# Substitutions in a minibinder against a water stress and hypersensitive response domain

This site posed a mixed chemical problem: nonpolar side chains lay among exposed backbone and charged groups, so a binder had to cover the former while satisfying the latter. The target was a water stress and hypersensitive response domain-containing protein from Gammaproteobacteria. All structures and effects on binding were computed, not measured.

Target sequence: MKLSRPIVLLTVVCLLGGCATGPRQIRLEPPSLQVENLRIEDGVVHFRLLVHNRNDHVLYLSEAAVAMRIDGTELFNAAWQLDLDMGPRGRELVTLDAPATPAGAEILSAAGQSGRAGLPFELSSAFVIEDMRDAEIGQKGFLHPVPGQPGEFR

Starting binder: DRDRLERELRRLLRRFRRVLRRSIRVMRRARNAREAYRAFIAFERDYLRYVRRAKRIAAGGDRDLAREYLDRFRAYYREFKRAARRKVRIDYGR

Here is the predicted structure of the unmutated complex.
């Protein structure tokens, strides 16, 4: 029975040959996003964005630009300084505000009054992340009026 | 008040600078990729610990004070990454 010796030798050679001699490379992935809720008051959208660092390393997010469309109509398009240091696998809830477009505000107002089913939304974002290319991250979903809370959506 | 908070932040930053110097020495003495990676991760933990403390102190002050000192902690983090570049590389994308 000589089959086990060649297999063991091959395994040992592969392990020895796998030793890295160059620098340790750390690959960073962009964060994931989730809109938690959105409220509109006096033509200003206030929304909470859950940002999740999917890496085992620190990310620093310096800036974000975010645009949202509701039922195909732009609701807002704005940019902010974040200055957010995120630890490994960290989650951060970011509260942002932006002026609403008149057309977008009208859509939200109408949905709240009519008791309409959820509004489809599309979020597109671009983040400036240190040590990475700028990351473009999108989310789609539905916003539902919160009963008894005028101007609030989830 | 602002003056007290700034003195606390300066003291914390000096302490972090000592951590930085030690961490660079550990990185330089790393003999292989595994030791270099462990040194990198250890410094990341220290960095986050110090930034969290700095944010708590700065919460009692104005935004400019917080931004000024947090930028200094980030500058030290960048200095560590530069010192480590021969042993640990960050993939910047393309």
């Amino acid at each position: 029975m000589k089959l086990s010796r060649p297999i063991v030798l091959l395994t040992v050679v592969c392990l020895l040959g796998g030793c890295a001699t160059g620098p340790r490379q750390i690959r960073l992935e962009p964060p994931s996003l989730q809109v938690e809720n959105l409220r509109i008051e006096d033509g200003v959208v206030h929304f909470r964005l859950l940002v999740h660092n999917r890496n085992d390393h620190v990310l620093y997010l310096s800036e974000a630009a975010v645009a949202m469309r509701i039922d195909g109509t732009e609701l807002f398009n704005a940019a902010w300084q974040l200055d957010l240091d995120m630890g490994p696998r960290g989650r951060e809830l970011v509260t942002l505000d932006a002026p609403a477009t008149p057309a977008g505000a009208e859509i939200l107002s109408a949905a709240g009054q009519s008791g309409r089913a959820g509004l489809p939304f599309e979020l597109s974002s671009a983040f400036v992340i240190e040590d990475m290319r700028d990351a473009e991250i999108g989310q789609k979903g539905f916003l539902h009026p919160v009963p008894g809370q005028p101007g609030e959506f989830r | 008040d602002r003056d007290r908070l700034e003195r606390e932040l300066r003291r914390l930053l000096r302490r972090f600078r000592r951590v930085l110097r030690r961490s660079i020495r550990v990185m330089r003495r790393a003999r292989n990729a595994r030791e270099a990676y462990r040194a990198f991760i250890a410094f990341e933990r220290d960095y986050l610990r110090y930034v969290r403390r700095a944010k708590r102190i700065a919460a009692g002050g104005d935004r400019d004070l917080a931004r000024e000192y947090l930028d200094r902690f980030r500058a030290y983090y960048r200095e560590f990454k530069r010192a480590a570049r021969r042993k640990v590389r960050i993939d910047y994308g393309r």

The 94-residue binder met the target through its second and third helices and its C-terminal loop. Each variant was built from and compared with the reference, the best design up to that point.

## Leucine 48 to glutamine and tyrosine 77 to asparagine

The binder's Leu48, in helix 2, rested against target Val58 and Gly87, while Tyr77, in helix 3, grazed Val58. The variant ranked far lower. No reliable pose emerged, perhaps because polar amides covered Val58 poorly, and the pair was discarded.

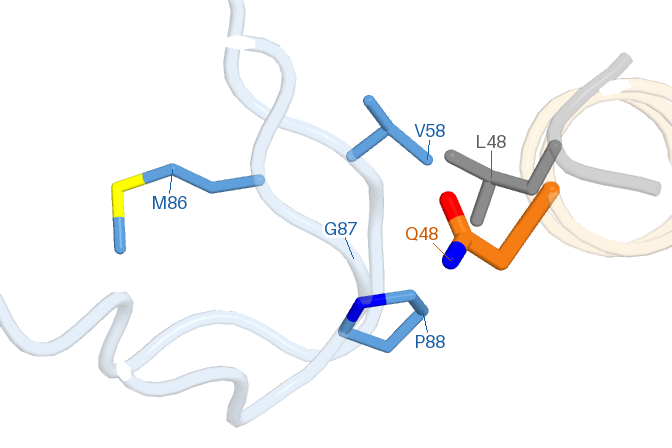
Leucine 48 to glutamine near target Val58, Met86, Gly87 and Pro88, with the old side chain gray, the new one orange and target residues blue. Each close-up shows one of several predicted models, with close polar atoms joined by dashes; a bond that most other predictions lack is treated as absent in the text.

## Alanine 33 to phenylalanine and tyrosine 47 to lysine

In helix 2, Ala33 brushed target Arg24, and Tyr47 contacted Val58 and hydrogen-bonded to Asp85. The calculation disfavored this pair, leaving the reference unchanged. Phe33 reached Arg24 and Ile26, but Lys47 shifted to Tyr60, and the binder's Glu44 lost its bond to the Val58 backbone. Poorer coverage of Val58 may have outweighed the gains, which included a salt bridge from binder Lys55 to Asp85.

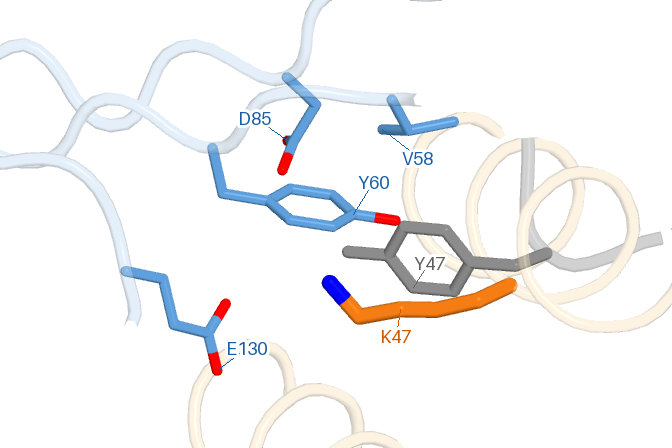
Tyrosine 47 to lysine beside target Val58, Tyr60, Asp85 and Glu130.

## Isoleucine 90 to alanine and glycine 93 to valine

In the terminal loop, Ile90 lay against target Ile26 and Leu28, and Gly93 skimmed Arg133. The variant ranked about level and was not kept. Ala90 retained only Ile26, while Val93 formed a backbone hydrogen bond with Leu28, possibly offsetting the loss.

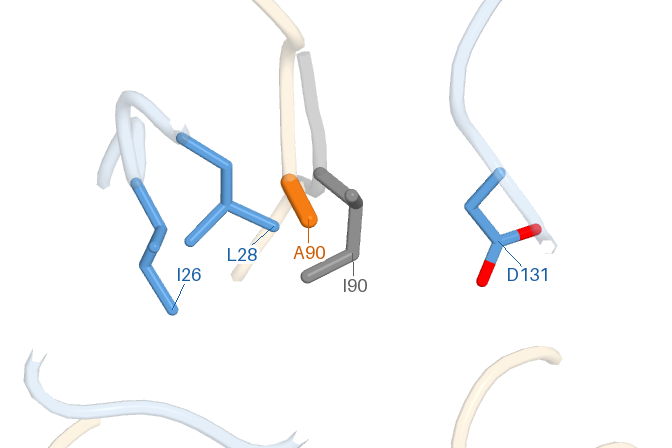
Isoleucine 90 to alanine near target Ile26, Leu28 and Asp131.

## Lysine 55 to asparagine and arginine 74 to tryptophan

Lys55, in helix 2, made marginal contact with target Asp85. Arg74, in helix 3, formed a salt bridge with that aspartate and leaned on Tyr60. The substitutions were predicted to destabilize the complex severely and were dropped. The binder could not be placed reliably, so crowding by the bulky indole remained only a conjecture.

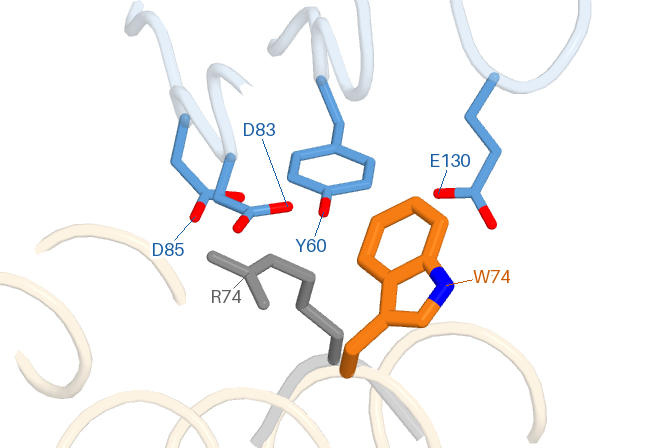
Arginine 74 to tryptophan, overlaid on the earlier pose, with target Tyr60, Asp83, Asp85 and Glu130.

## Lysine 81 to glutamate and arginine 86 to glutamine

In helix 3, Lys81 formed salt bridges with target Glu130 and Asp131, while Arg86 just reached Pro23. This variant ranked much worse and was set aside. It yielded no dependable pose. Repulsion between Glu81 and the acidic pair was a plausible cause, although neither substitution was tested alone.

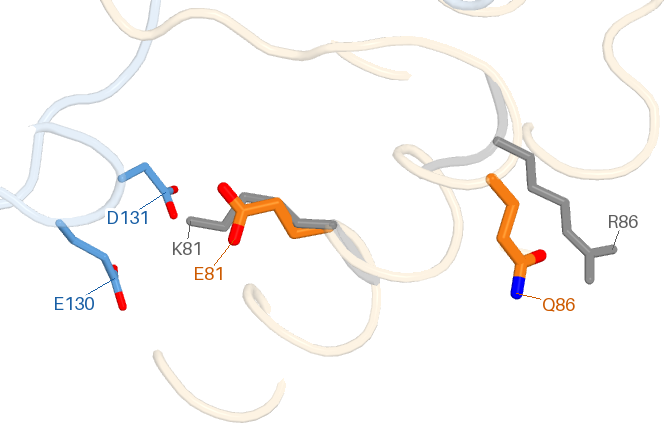
Lysine 81 to glutamate and arginine 86 to glutamine, overlaid on the earlier pose, with target Glu130 and Asp131.

## Arginine 89 to serine

The loop residue Arg89 touched target Pro23 and made backbone hydrogen bonds with Arg24 and Ile26. Serine left the ranking essentially unchanged and was not adopted. Contact with Pro23 disappeared but the backbone bonds survived, suggesting that the arginine side chain contributed little.

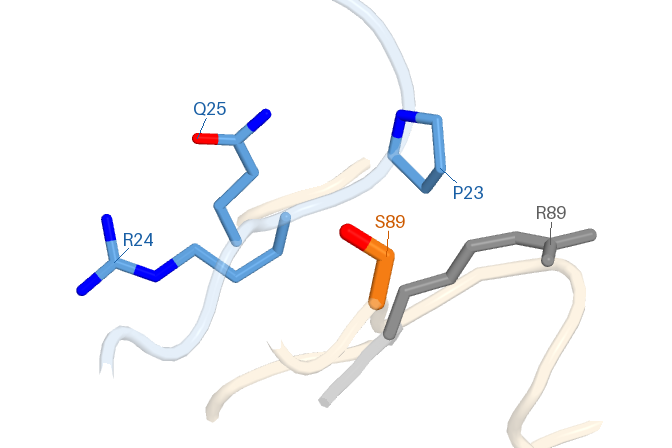
Arginine 89 to serine alongside target Pro23, Arg24 and Gln25.

## Alanine 33 to proline and arginine 89 to proline

Ala33 and Arg89 both lay by the target's Pro23–Ile26 stretch, the former grazing Arg24 and the latter pairing with the backbone. The variant ranked higher and became the reference. Pro33 settled against Arg24, and Pro89 met Gln25 and kept the Ile26 bond, although binder residues 87 and 89 lost their backbone bonds to Arg24. Added rigidity may have compensated, but neither proline could be credited separately.

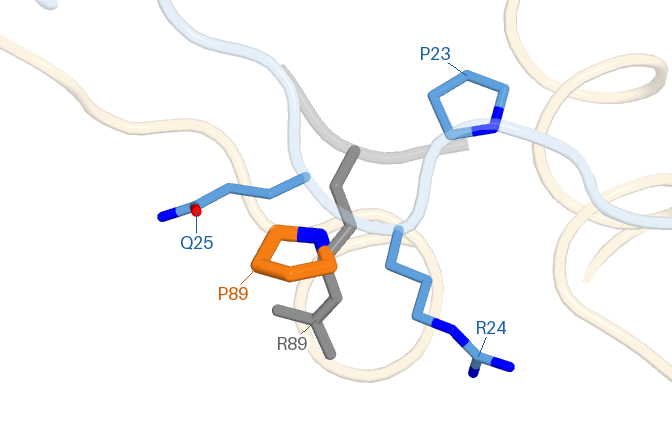
Arginine 89 to proline alongside target Pro23, Arg24 and Gln25.

## Tyrosine 47 to phenylalanine and arginine 74 to asparagine

Tyr47 and Arg74 shared target Asp85, through a hydrogen bond and a salt bridge respectively. Replacing both was expected to hurt binding, and the reference stood. Phe47 still covered Val58 but could not hydrogen-bond, while Asn74 touched Tyr60 and offered Asp85 a neutral hydrogen bond. Weaker pairing with Asp85 may have been responsible, as may the approach of binder Asp71 to the like-charged target Asp83.

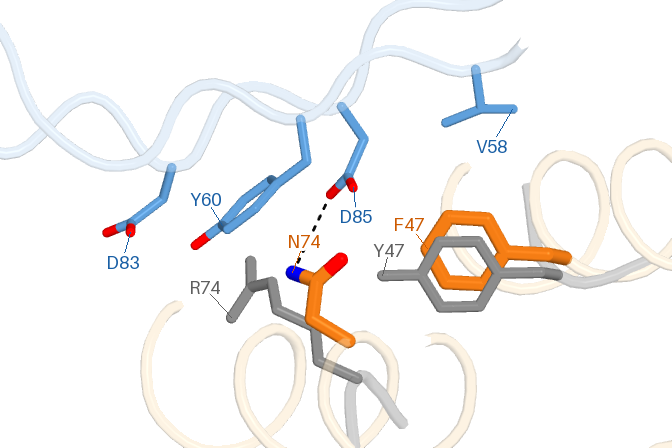
Arginine 74 to asparagine and tyrosine 47 to phenylalanine among target Val58, Tyr60, Asp83 and Asp85.

## Arginine 34 to lysine and lysine 81 to arginine

Arg34, in helix 2, lightly touched target Thr21, and Lys81 bridged Glu130 and Asp131. Both substitutions preserved charge. The calculation strongly disfavored the variant, which was discarded. Lys34 had no stable partner, Arg81 paired with Asp131 alone, and binder Tyr77 left Val58. Lysine's smaller head group may have fitted the acidic pair better, though the contacts did not fully explain so large a drop.

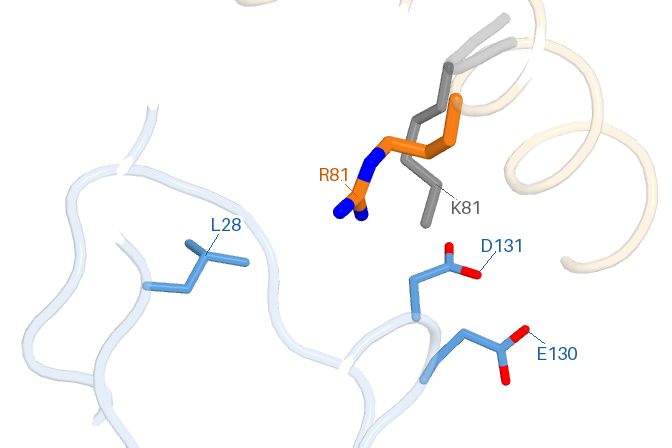
Lysine 81 to arginine near target Leu28, Glu130 and Asp131.

## Phenylalanine 40 to tyrosine

Phe40, in helix 2, sat against target Ile26. With tyrosine the design ranked about the same, so phenylalanine stayed. The ring moved to His57 and binder Val88 also left Ile26, while Asp91 gained a backbone bond to target Leu28. These changes apparently balanced.

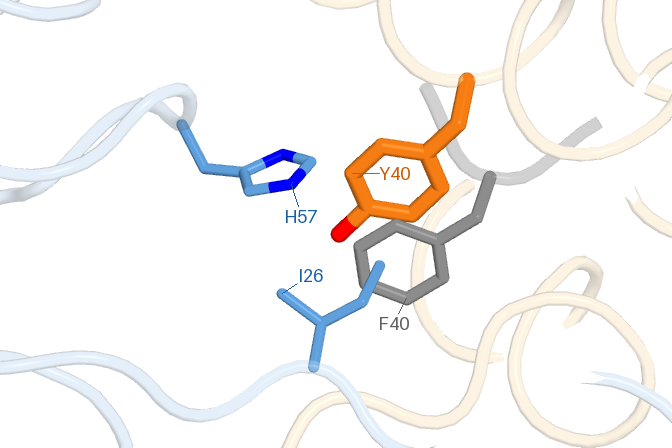
Phenylalanine 40 to tyrosine with target Ile26 and His57.

## Tyrosine 77 to phenylalanine

In the current reference, the ring of Tyr77 contacted target Val58. Removing its hydroxyl was predicted to stabilize the complex, and the substitution was carried forward. Phe77 kept that contact, while binder Pro33 reached Gly22 and Arg74 hydrogen-bonded to Tyr60. A wholly nonpolar ring probably suited the valine's surroundings, where a hydroxyl could be costly to bury.

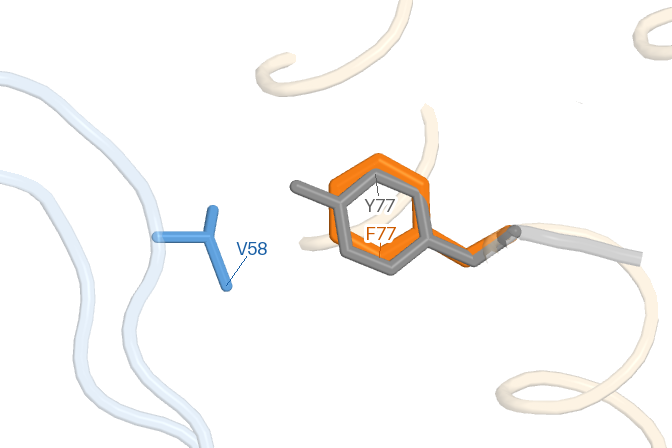
Tyrosine 77 to phenylalanine next to target Val58.

## Aspartate 91 to tryptophan and glycine 93 to lysine

In the loop, Asp91 formed a salt bridge with target Arg27 and a backbone bond with Ile26, while Gly93 brushed Leu28. The calculation was indifferent to the pair, which was not retained. The salt bridge vanished, but Trp91 met Gln25, Lys93 met Glu29, and both bonded to the Leu28 backbone, perhaps an even exchange.

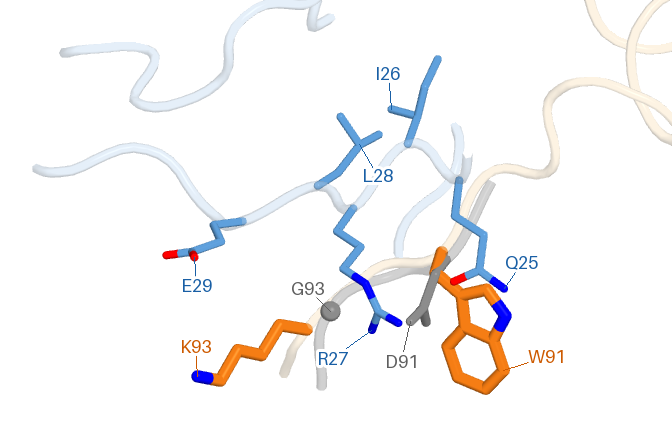
Aspartate 91 to tryptophan and glycine 93 to lysine along target Gln25, Ile26, Arg27, Leu28 and Glu29.

## Arginine 74 to leucine

Arg74 now combined its salt bridge to target Asp85 with packing and hydrogen bonding at Tyr60. Leucine was expected neither to help nor to hurt, and arginine remained. Leu74 kept only the packing against Tyr60. The salt bridge thus appeared dispensable, so its loss alone was unlikely to explain the earlier tryptophan and asparagine variants.

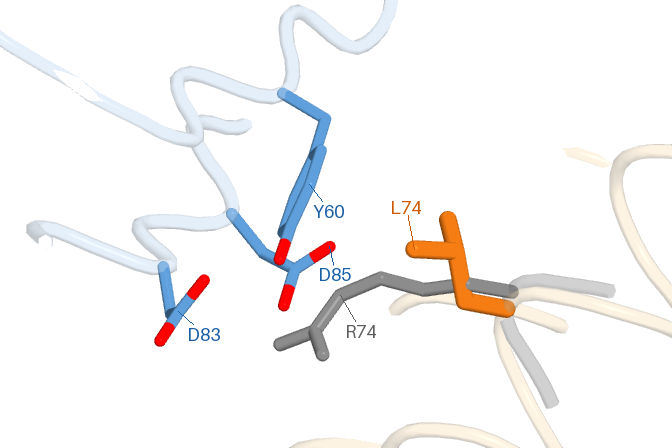
Arginine 74 to leucine near target Tyr60, Asp83 and Asp85.

## Arginine 34 to aspartate and tyrosine 92 to lysine

Arg34 had only a glancing contact with target Thr21, and the loop's Tyr92 lay against Asp131 and Met132. This variant ranked better and replaced the reference. Asp34 formed a salt bridge with Arg24, and Lys92 stayed against Asp131 without a salt bridge. Each new charge complemented its surroundings, so either or both could have contributed.

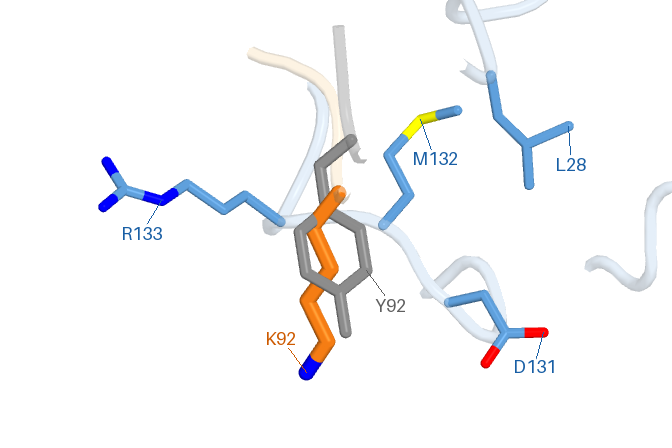
Tyrosine 92 to lysine near target Leu28, Asp131, Met132 and Arg133.

## Glutamate 44 to lysine and arginine 74 to histidine

Glu44, in helix 2, hydrogen-bonded to target His57 and the Val58 backbone, while Arg74 engaged Tyr60 and Asp85. The variant ranked far lower and was dropped. No credible pose was found. Since position 74 had tolerated leucine, the lost Glu44 carboxylate was the likelier cause, although histidine could not be excluded.

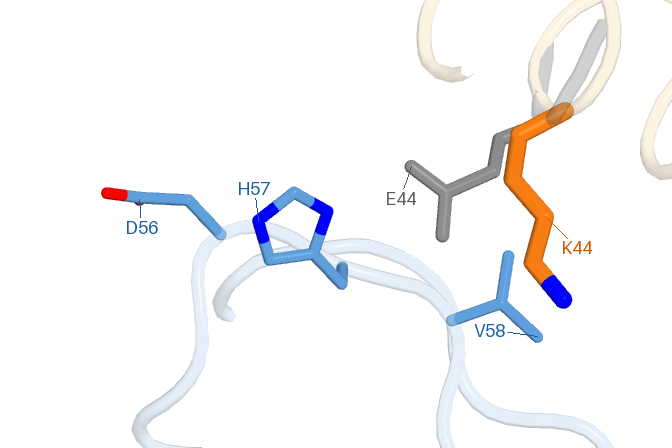
Glutamate 44 to lysine, overlaid on the earlier pose, with target Asp56, His57 and Val58.

## The resulting design

The best design carried Pro33, Asp34, Phe77, Pro89 and Lys92. It ranked far higher than the start, and its interface was predicted with confidence.

Final binder: DRDRLERELRRLLRRFRRVLRRSIRVMRRARNPDEAYRAFIAFERDYLRYVRRAKRIAAGGDRDLAREYLDRFRAYFREFKRAARRKVPIDKGR

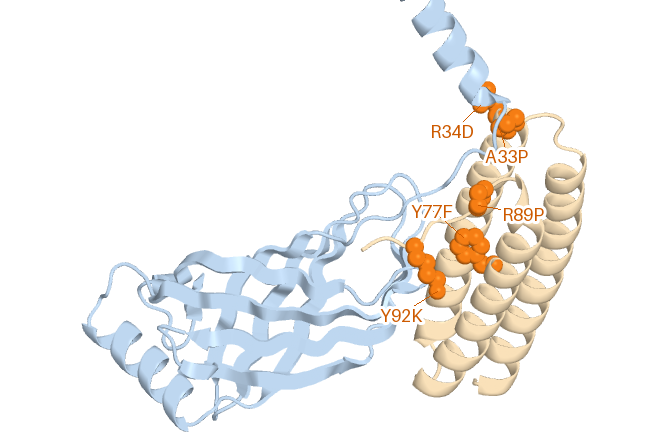
The final complex, with the target pale blue, the binder pale orange and side chains differing from the start as orange spheres.

## What the predictions favored at this site

The predictions favored nonpolar cover for target Val58, supplied by binder Tyr47, Leu48 and Phe77, with phenylalanine preferred to tyrosine at 77. Binder Tyr37 and Glu44 provided hydrogen bonds to target His57, and Tyr47 to Asp85. Favored charges complemented the target: Asp34 faced Arg24, while Arg78, Lys81 and Lys92 lay by the acidic Glu130–Asp131 pair.

The terminal loop followed the target backbone around Ile26 and tolerated varied side chains, with prolines at 89 and in helix 2 at 33 favored together. Aromatic residues at 37 and 40 flanked the target's Ile26 and His57, and position 74 accepted arginine or leucine against Tyr60.

The changes to avoid, all inferred from paired substitutions, were polar amides at 48 and 77, lysine at 44, loss of tyrosine at 47, replacement of Lys81 even by arginine, and tryptophan, histidine or asparagine at 74.